Single-residue replacements in a nanobody designed against a YgiT-type zinc finger protein

Target, a YgiT-type zinc finger domain-containing protein from Cyanophyceae (possibly one domain of it): MKNQKCPTCQGELETKQIEKMLKGGNNTAVIHVEAEVCSKCGEKLYKPDVVSQFTQIRAKLRNQQTEDFQVIGQSFRISV

Starting binder, a 122-residue nanobody (VHH): QVQLQESGGGLVQPGGSLRLSCSASGSTSSIVVLGWYRQALGKQRELVANIRSSGFRYYIDSVKGRFTISRDNAKNMVYLQMNSLKPEDTAVYFCNAVARVGPGSSEYESYWGQGTQVTVSS

Predicted complex (target, then binder):
């Protein structure tokens, strides 16, 4: 049972699904994960297994092991 | 990863005292907040007190003047001295640690102990 206060401002936390961008090498992935989010300051609090998942995904991105990922768009470098 | 172990709970008379201890092990250098929560039967868990790595301490109003949180950084310990105990302090007390995911990150991990029962009854 967890009813935690914000580590920064002591504000109330709300459990939400959030969109997280993860980068590795030249790849970016988007994942939706559960987090507790402070309604006052926006800081995010995760369970340790969620953070472990981020680490694993970043490693797959760095190693170009993305065959199981769904392509959702393109990114461009602009030469100026 | 952080592991937390509480001790010091028990049965005590009203007006008595107990000292709760929590040992933190593992990746303790990333901890930014250590604290105590409690959950009475049939109620939501509530914050009791916490202490930041800066030394700043916070207490809920119902325990101010009676409870004191402290830490020993060399031993990775956090303590809750509970004086003038009342029947309404009866609860399971949980140690909590909040660790920063990485240097400068605005993202945190939360860790909990198993809890220790405190019972205040005549």
């Amino acid at each position: 049972m967890k009813n935690q206060k914000c580590p920064t401002c002591q504000g109330e936390l709300e459990t939400k699904q959030i969109e997280k961008m993860l980068k590795g090498g030249n790849n970016t992935a988007v994942i939706h994960v559960e987090a507790e989010v402070c309604s006052k300051c926006g800081e995010k609090l995760y369970k340790p297994d969620v953070v472990s998942q981020f680490t694993q995904i970043r490693a797959k991105l760095r190693n170009q092991q993305t065959e199981d990922f769904q392509v959702i768009g393109q990114s461009f470098r602009i030469s100026v | 990863q952080v592991q937390l172990q509480e001790s010091g709970g028990g049965l005590v008379q009203p007006g008595g005292s107990l000292r709760l201890s929590c040992s933190a092990s593992g990746s303790t250098s990333s901890i930014v907040v250590l604290g105590w929560y409690r959950q009475a039967l049939g109620k939501q868990r509530e914050l009791v007190a916490n202490i930041r790595s800066s030394g700043f301490r916070y207490y809920i109003d119902s325990v101010k003047g009676r409870f004191t949180i402290s830490r020993d950084n060399a031993k990775n310990m956090v303590y809750l001295q509970m004086n003038s105990l009342k029947p309404e302090d009866t609860a399971v007390y949980f140690c909590n640690a909040v660790a920063r995911v990485g240097p400068g990150s605005s993202e945190y991990e939360s860790y909990w102990g198993q809890g220790t029962q405190v019972t205040v009854s005549s």

The site considered here comprises the target's N-terminal loop residues (Met1 to Lys5, Pro7, Thr8 and Gln10), the strand residues Lys20 and Glu43 to Lys47, and the helical residues Pro48 and Val51. All structures and effects on binding come from computational predictions of the complex, not from measurement. Residues are numbered sequentially along each chain, without an antibody numbering scheme. Each design makes one replacement in the parent, meaning the best binder up to that point. The first parent is the starting nanobody, which cannot be placed on the target with confidence.

(1) R52Y in the binder's CDR2, when compared with the parent, produces about equivalent predicted binding. The replacement exchanges a flexible, positively charged side chain for a neutral aromatic one. Neither version has a reliable position on the target, so no contacts can be assigned, and Arg52 is retained.

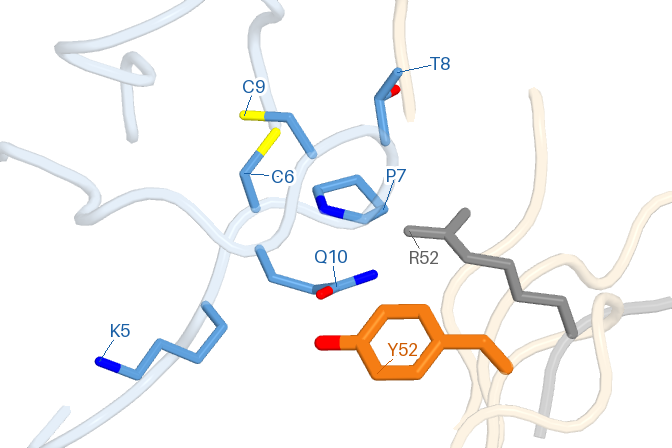
R52Y near target Lys5 to Gln10, with the old side chain in gray, the new one in orange and target residues in blue. Here and below, any dashes link polar atoms that lie close in one sampled model; some don't hold up in repeat predictions, and the text doesn't count them.

(2) Carrying Y108Q in CDR3, the binder is predicted to form a weaker interaction with the target than the parent does. Glutamine can still make hydrogen bonds but lacks the broad ring of tyrosine. Aromatic surface may matter here, although both complexes are too uncertain to show it.

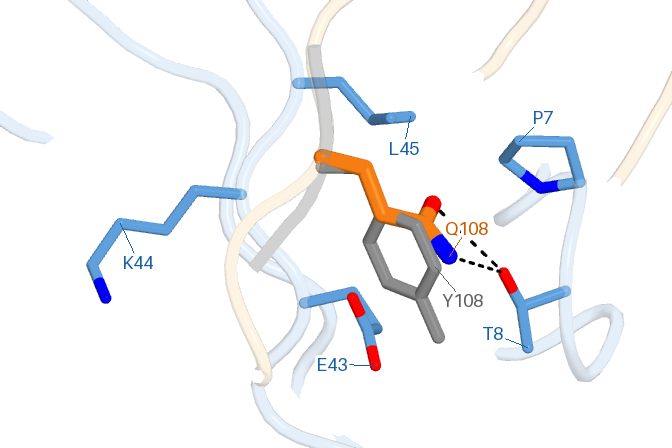
Y108Q near target Pro7, Thr8 and Glu43 to Leu45, with the parent superimposed on the variant.

(3) In silico, the V98R variant's affinity declines relative to the parent. A compact hydrophobic residue in CDR3 becomes long and cationic. Either the size or the charge could be unfavorable, but there is no dependable binding geometry with which to separate them.

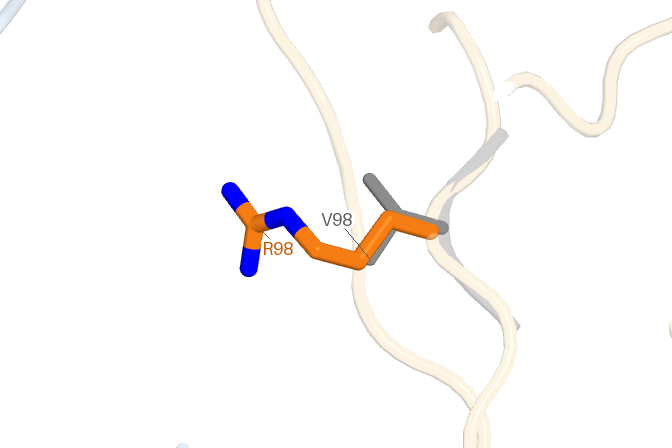
V98R with the parent superimposed on the variant and no target residue near enough to draw.

(4) S110F in the binder produces modelled binding roughly equivalent to that of the parent. This CDR3 position trades a small hydroxyl-bearing side chain for a large nonpolar ring. The placement of the nanobody remains unresolved, and the replacement is not carried forward.

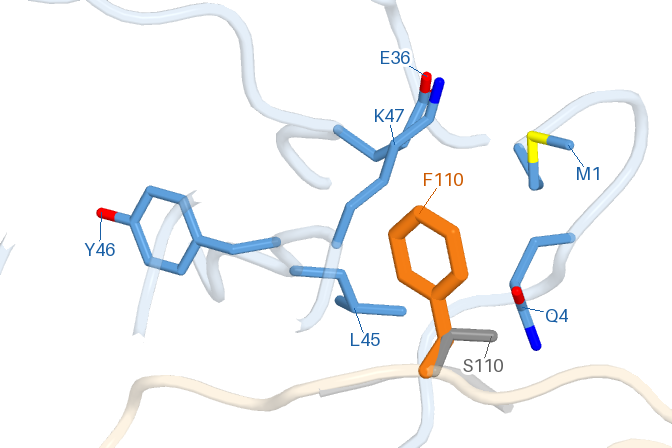
S110F with target Met1, Gln4, Glu36 and Leu45 to Lys47.

(5) With V33K in CDR1, the binder forms a computed interaction that is weaker than the parent's. Lysine introduces charge and flexibility in place of a short, branched hydrocarbon. Burying such a charge would be costly, but neither model is secure enough to establish that as the cause.

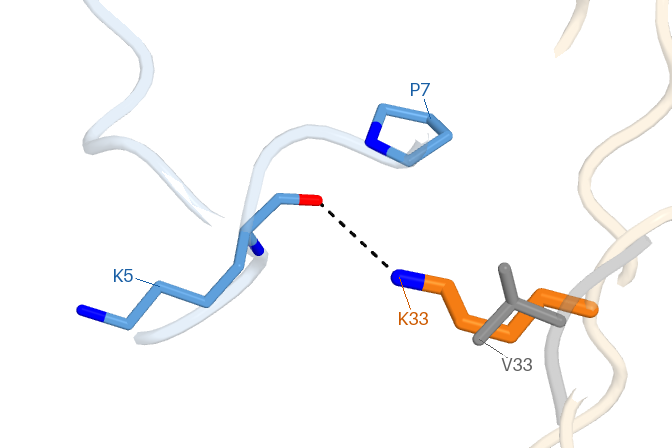
V33K beside target Lys5 and Pro7.

(6) The E107M variant's predicted affinity falls below that of the parent. Methionine is similar in length to glutamate but removes a negative charge from CDR3. The result suggests that the carboxylate is useful, though no partner for it can be identified while the binding mode is undefined.

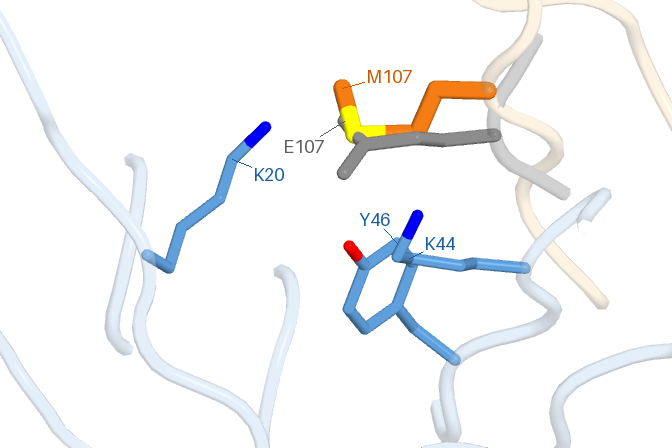
E107M with target Lys20, Lys44 and Tyr46.

(7) E109N, when compared with the parent, produces looser predicted binding. This replacement both shortens and neutralizes an acidic side chain in CDR3. Loss of reach or of charge may be responsible, but there are no trustworthy contacts to compare, and Glu109 stays.

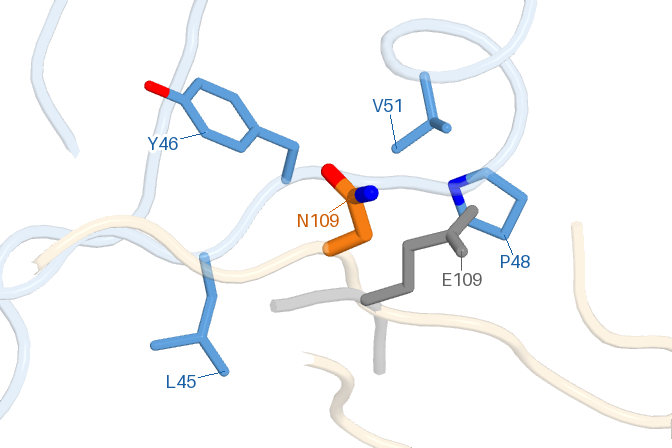
E109N with target Leu45, Tyr46, Pro48 and Val51.

(8) Carrying Y108D, the binder is expected to interact with the target more weakly than the parent does. Again, neither complex is reliably modelled. Aspartate and glutamine differ in charge yet both fare worse than tyrosine, which points tentatively to the missing ring as their shared defect.

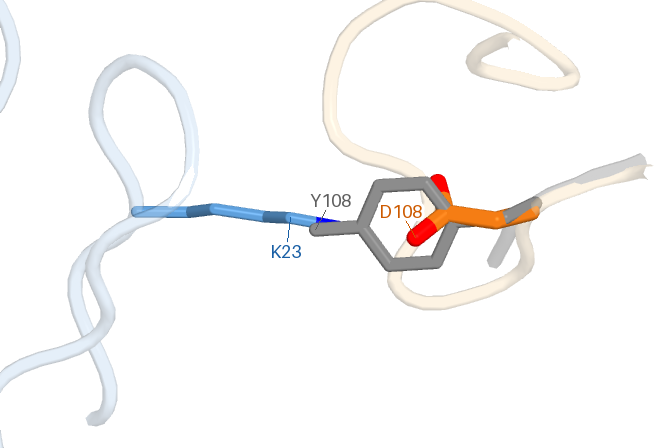
Y108D near target Lys23, with the parent overlaid on the variant.

(9) In silico, the V98N variant's affinity improves over the parent, and the nanobody now takes a well-defined position on the target. Asn98 in CDR3 hydrogen-bonds to target Gln4 and lies against target Pro7. A small neutral amide plausibly suits this spot because it offers a polar group that valine lacks, without the length and charge of arginine. This design becomes the parent.

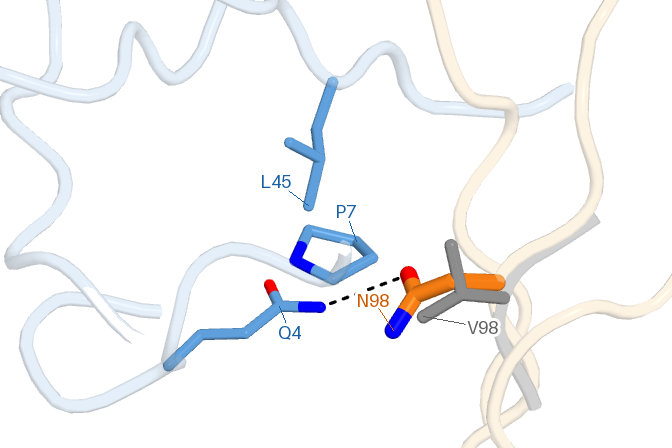
V98N among target Gln4, Pro7 and Leu45.

(10) Y108W in the binder produces far tighter predicted binding than the parent shows. Tyr108 rests against target Pro7, Glu43 and Leu45, hydrogen-bonds to Thr8 and Glu43, and pairs its backbone with those of Lys44 and Tyr46. Trp108 keeps all of these except the packing against Glu43, so new partners do not explain the gain. The larger indole may cover the nonpolar surface of Pro7 and Leu45 more fully, consistent with the poorer results for glutamine and aspartate. Y108W is carried forward with V98N.

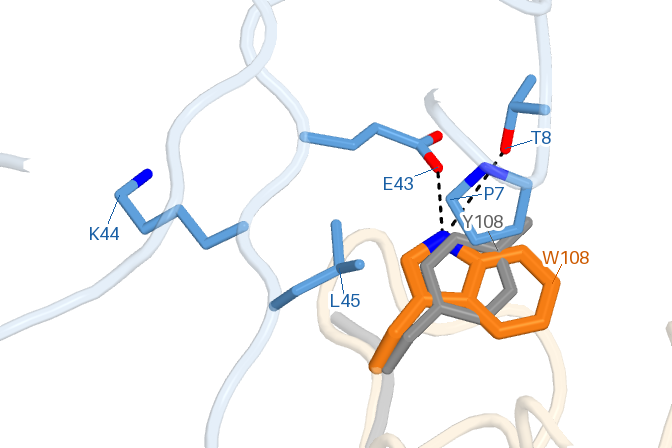
Y108W with target Pro7, Thr8 and Glu43 to Leu45.

(11) Carrying E107L, the binder forms a modelled interaction that is much weaker than that of the parent. Glu107 makes a salt bridge with target Lys20 and both hydrogen-bonds to and lies against target Tyr46. With leucine, the complex is no longer predicted with confidence. Neither leucine nor the earlier methionine can make the salt bridge, so the carboxylate appears to be an anchor.

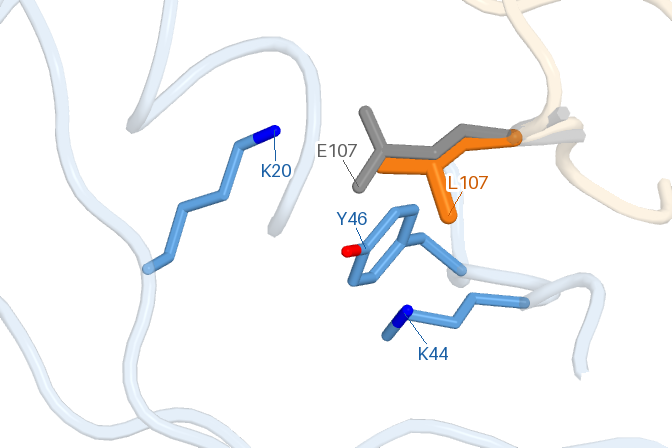
E107L near target Lys20, Lys44 and Tyr46, with the variant superimposed on the parent.

(12) The Y58W variant's computed affinity is on par with the parent. Tyr58 in CDR2 only grazes target Gln10, and tryptophan does the same. The position seems too peripheral for a larger ring to find useful surface, and tyrosine is kept.

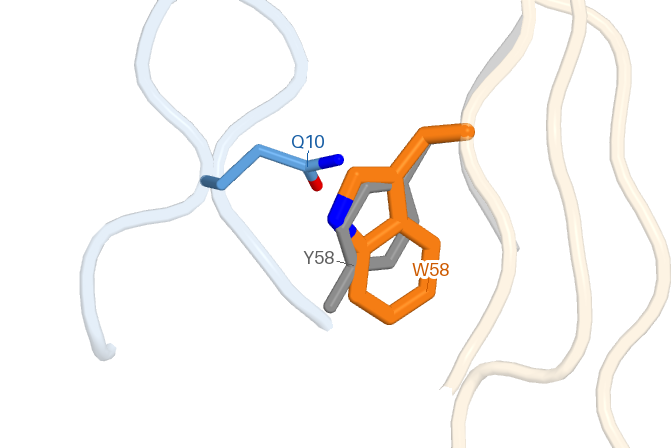
Y58W beside target Gln10.

(13) V33I, when compared with the parent, produces much looser predicted binding. Both valine and isoleucine at this CDR1 position sit against target Pro7, so the contacts do not account for the large loss. Lysine was also unfavorable here, and one possibility is that the space tolerates little beyond the size of valine.

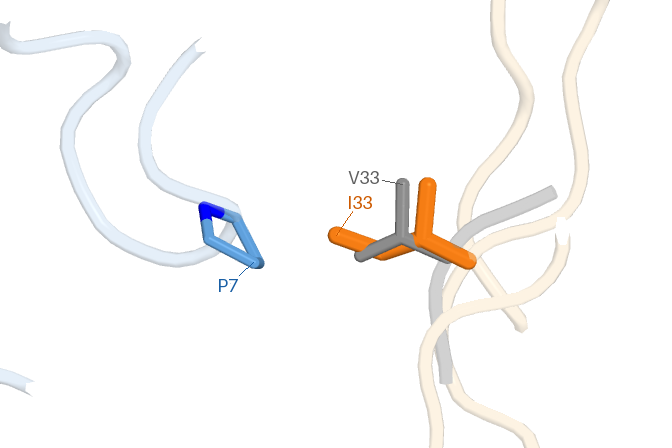
V33I next to target Pro7.

(14) With R100N in CDR3, the binder's predicted interaction with the target is weaker than the parent's. Arg100 forms a salt bridge with target Glu43, whereas Asn100 makes no persistent contact. The shorter, neutral side chain presumably lacks both the reach and the charge to engage that carboxylate, and arginine is retained.

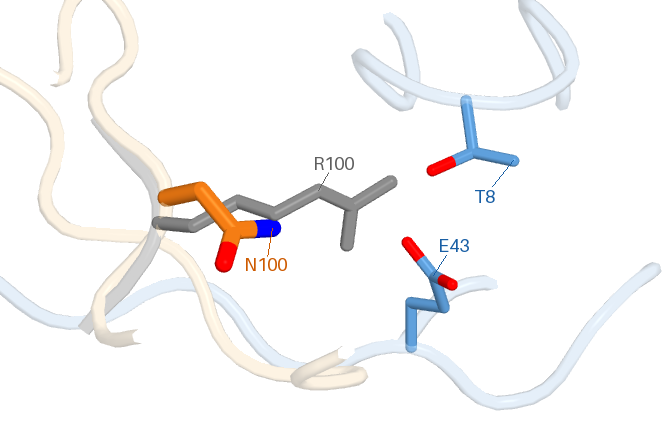
R100N with target Thr8 and Glu43.

(15) In silico, the S110V variant's affinity rises above that of the parent. Ser110 hydrogen-bonds to target Gln4, while Val110 instead nestles against Met1, Gln4 and Leu45 and preserves the backbone pairing with Tyr46. Elsewhere, binder Arg52 loses a hydrogen bond to the backbone of target Thr8. The added nonpolar contact appears to outweigh these losses. Phenylalanine gave no benefit in the starting binder, so moderate size may matter, although the backgrounds differ. S110V joins the parent.

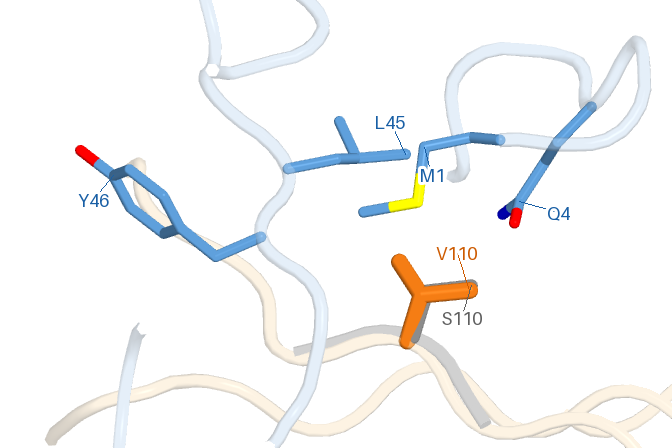
S110V among target Met1, Gln4, Leu45 and Tyr46.

(16) N96V in the binder's CDR3 produces far looser modelled binding than the parent shows. Asn96 hydrogen-bonds to target Gln4, but Val96 has no stable contact with the target. Binder Asn98 also loses its bond to Gln4, and new packing of binder Val101 against target Val51 does not compensate. The two asparagines may therefore act together to hold Gln4 in place.

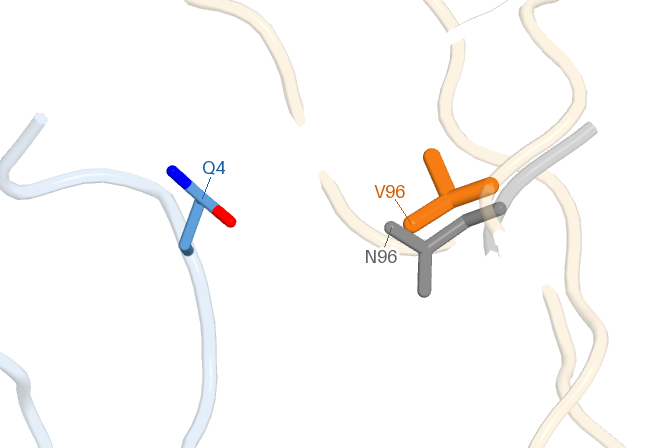
N96V beside target Gln4.

(17) Carrying N98H, the binder is predicted to form a much weaker interaction than the parent does. Like asparagine, His98 hydrogen-bonds to target Gln4 and touches Pro7, but the bond from binder Asn96 to Gln4 disappears. The bulkier imidazole probably disturbs this shared arrangement. A replacement can thus preserve its own contacts while costing a neighbor an interaction.

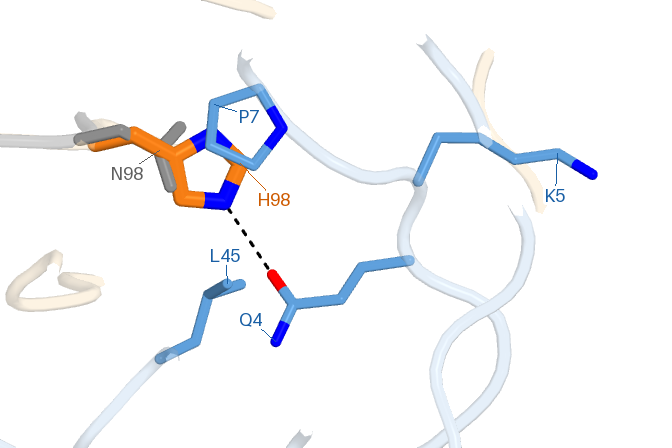
N98H with target Gln4, Lys5, Pro7 and Leu45.

(18) The V101L variant's computed affinity improves over the parent. Val101 in CDR3 scarcely reaches target Tyr46 and Val51, whereas Leu101 packs against both. The extra length likely closes a gap over this hydrophobic patch, enough to offset the lost contact between binder Ser106 and target Glu43. This design becomes the parent.

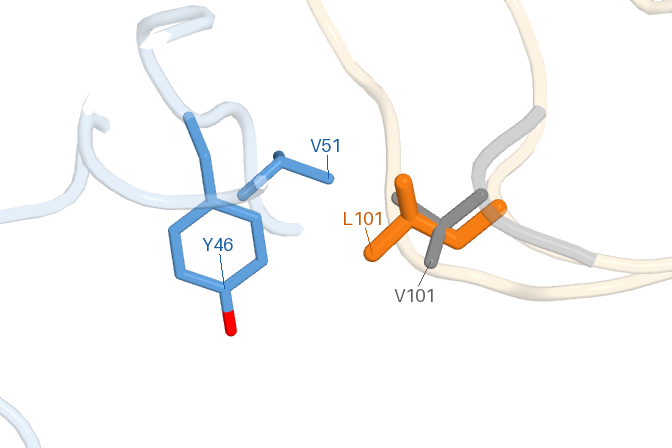
V101L with target Tyr46 and Val51.

(19) V110L, when compared with the parent, produces about equivalent predicted binding. Leu110 keeps the contact with target Leu45 and the backbone pairing with Tyr46, but gives up valine's packing against Met1 and Gln4. Binder framework residue Tyr37 meanwhile gains a hydrogen bond to Gln4. These changes may roughly cancel, and Val110 is retained.

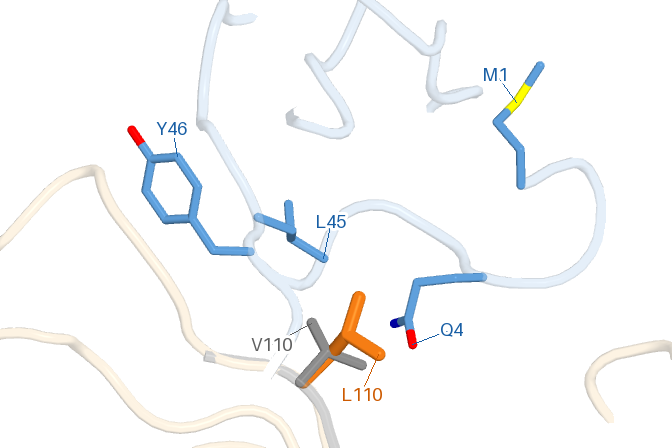
V110L among target Met1, Gln4, Leu45 and Tyr46.

The best binder overall is design 18, which combines V98N, Y108W, S110V and V101L, all in CDR3. Its predicted binding is far better than that of the starting nanobody, and its interface is modelled with confidence.

Final binder: QVQLQESGGGLVQPGGSLRLSCSASGSTSSIVVLGWYRQALGKQRELVANIRSSGFRYYIDSVKGRFTISRDNAKNMVYLQMNSLKPEDTAVYFCNANARLGPGSSEWEVYWGQGTQVTVSS

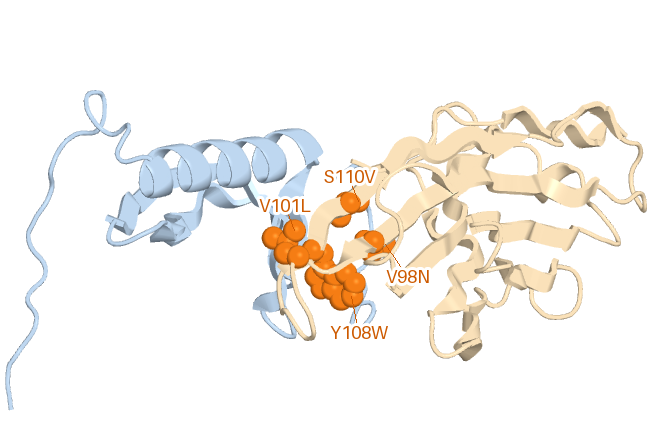
The final complex, with the target in pale blue, the binder in pale orange and the side chains introduced by V98N, V101L, Y108W and S110V as orange spheres.

The predictions favor a binder whose CDR3 runs along the target's strand, with the backbones of binder Ser106, Trp108 and Val110 hydrogen-bonded to target Lys44, Tyr46 or both. Along this segment, position 108 does best with a large aromatic side chain, tryptophan, which covers target Pro7 and Leu45 and hydrogen-bonds to Glu43. Position 107 favors glutamate, facing target Lys20 and Tyr46. Position 110 favors a medium aliphatic residue against target Leu45, with valine and leucine performing alike.

Elsewhere in CDR3, the models prefer asparagine at both 96 and 98 to engage target Gln4, and leucine at 101 to reach target Tyr46 and Val51. Binder Glu109 and Tyr111 extend the interface over target Pro48. Arginine is preferred to asparagine at 100, although its salt bridge is not among the final design's contacts. Outside CDR3, binder Arg52 hydrogen-bonds to the backbone of target Pro7, and the binder's framework residues Tyr37, Arg45, Leu47 and Trp112 support the target's loop from Lys2 to Lys5.

The predictions argue most strongly against replacing Glu107 or Asn96 with a hydrophobic residue and against enlarging Asn98 or Val33. They also disfavor removing the ring at 108 and, on less certain structural grounds, exchanging Glu109 for asparagine. The aromatic replacements at 52, 58 and 110 bring no computed benefit. Added nonpolar bulk is favored where it fits against the target's Leu45, Tyr46 and Val51, provided the asparagine pair at target Gln4 and the salt bridge to target Lys20 remain intact.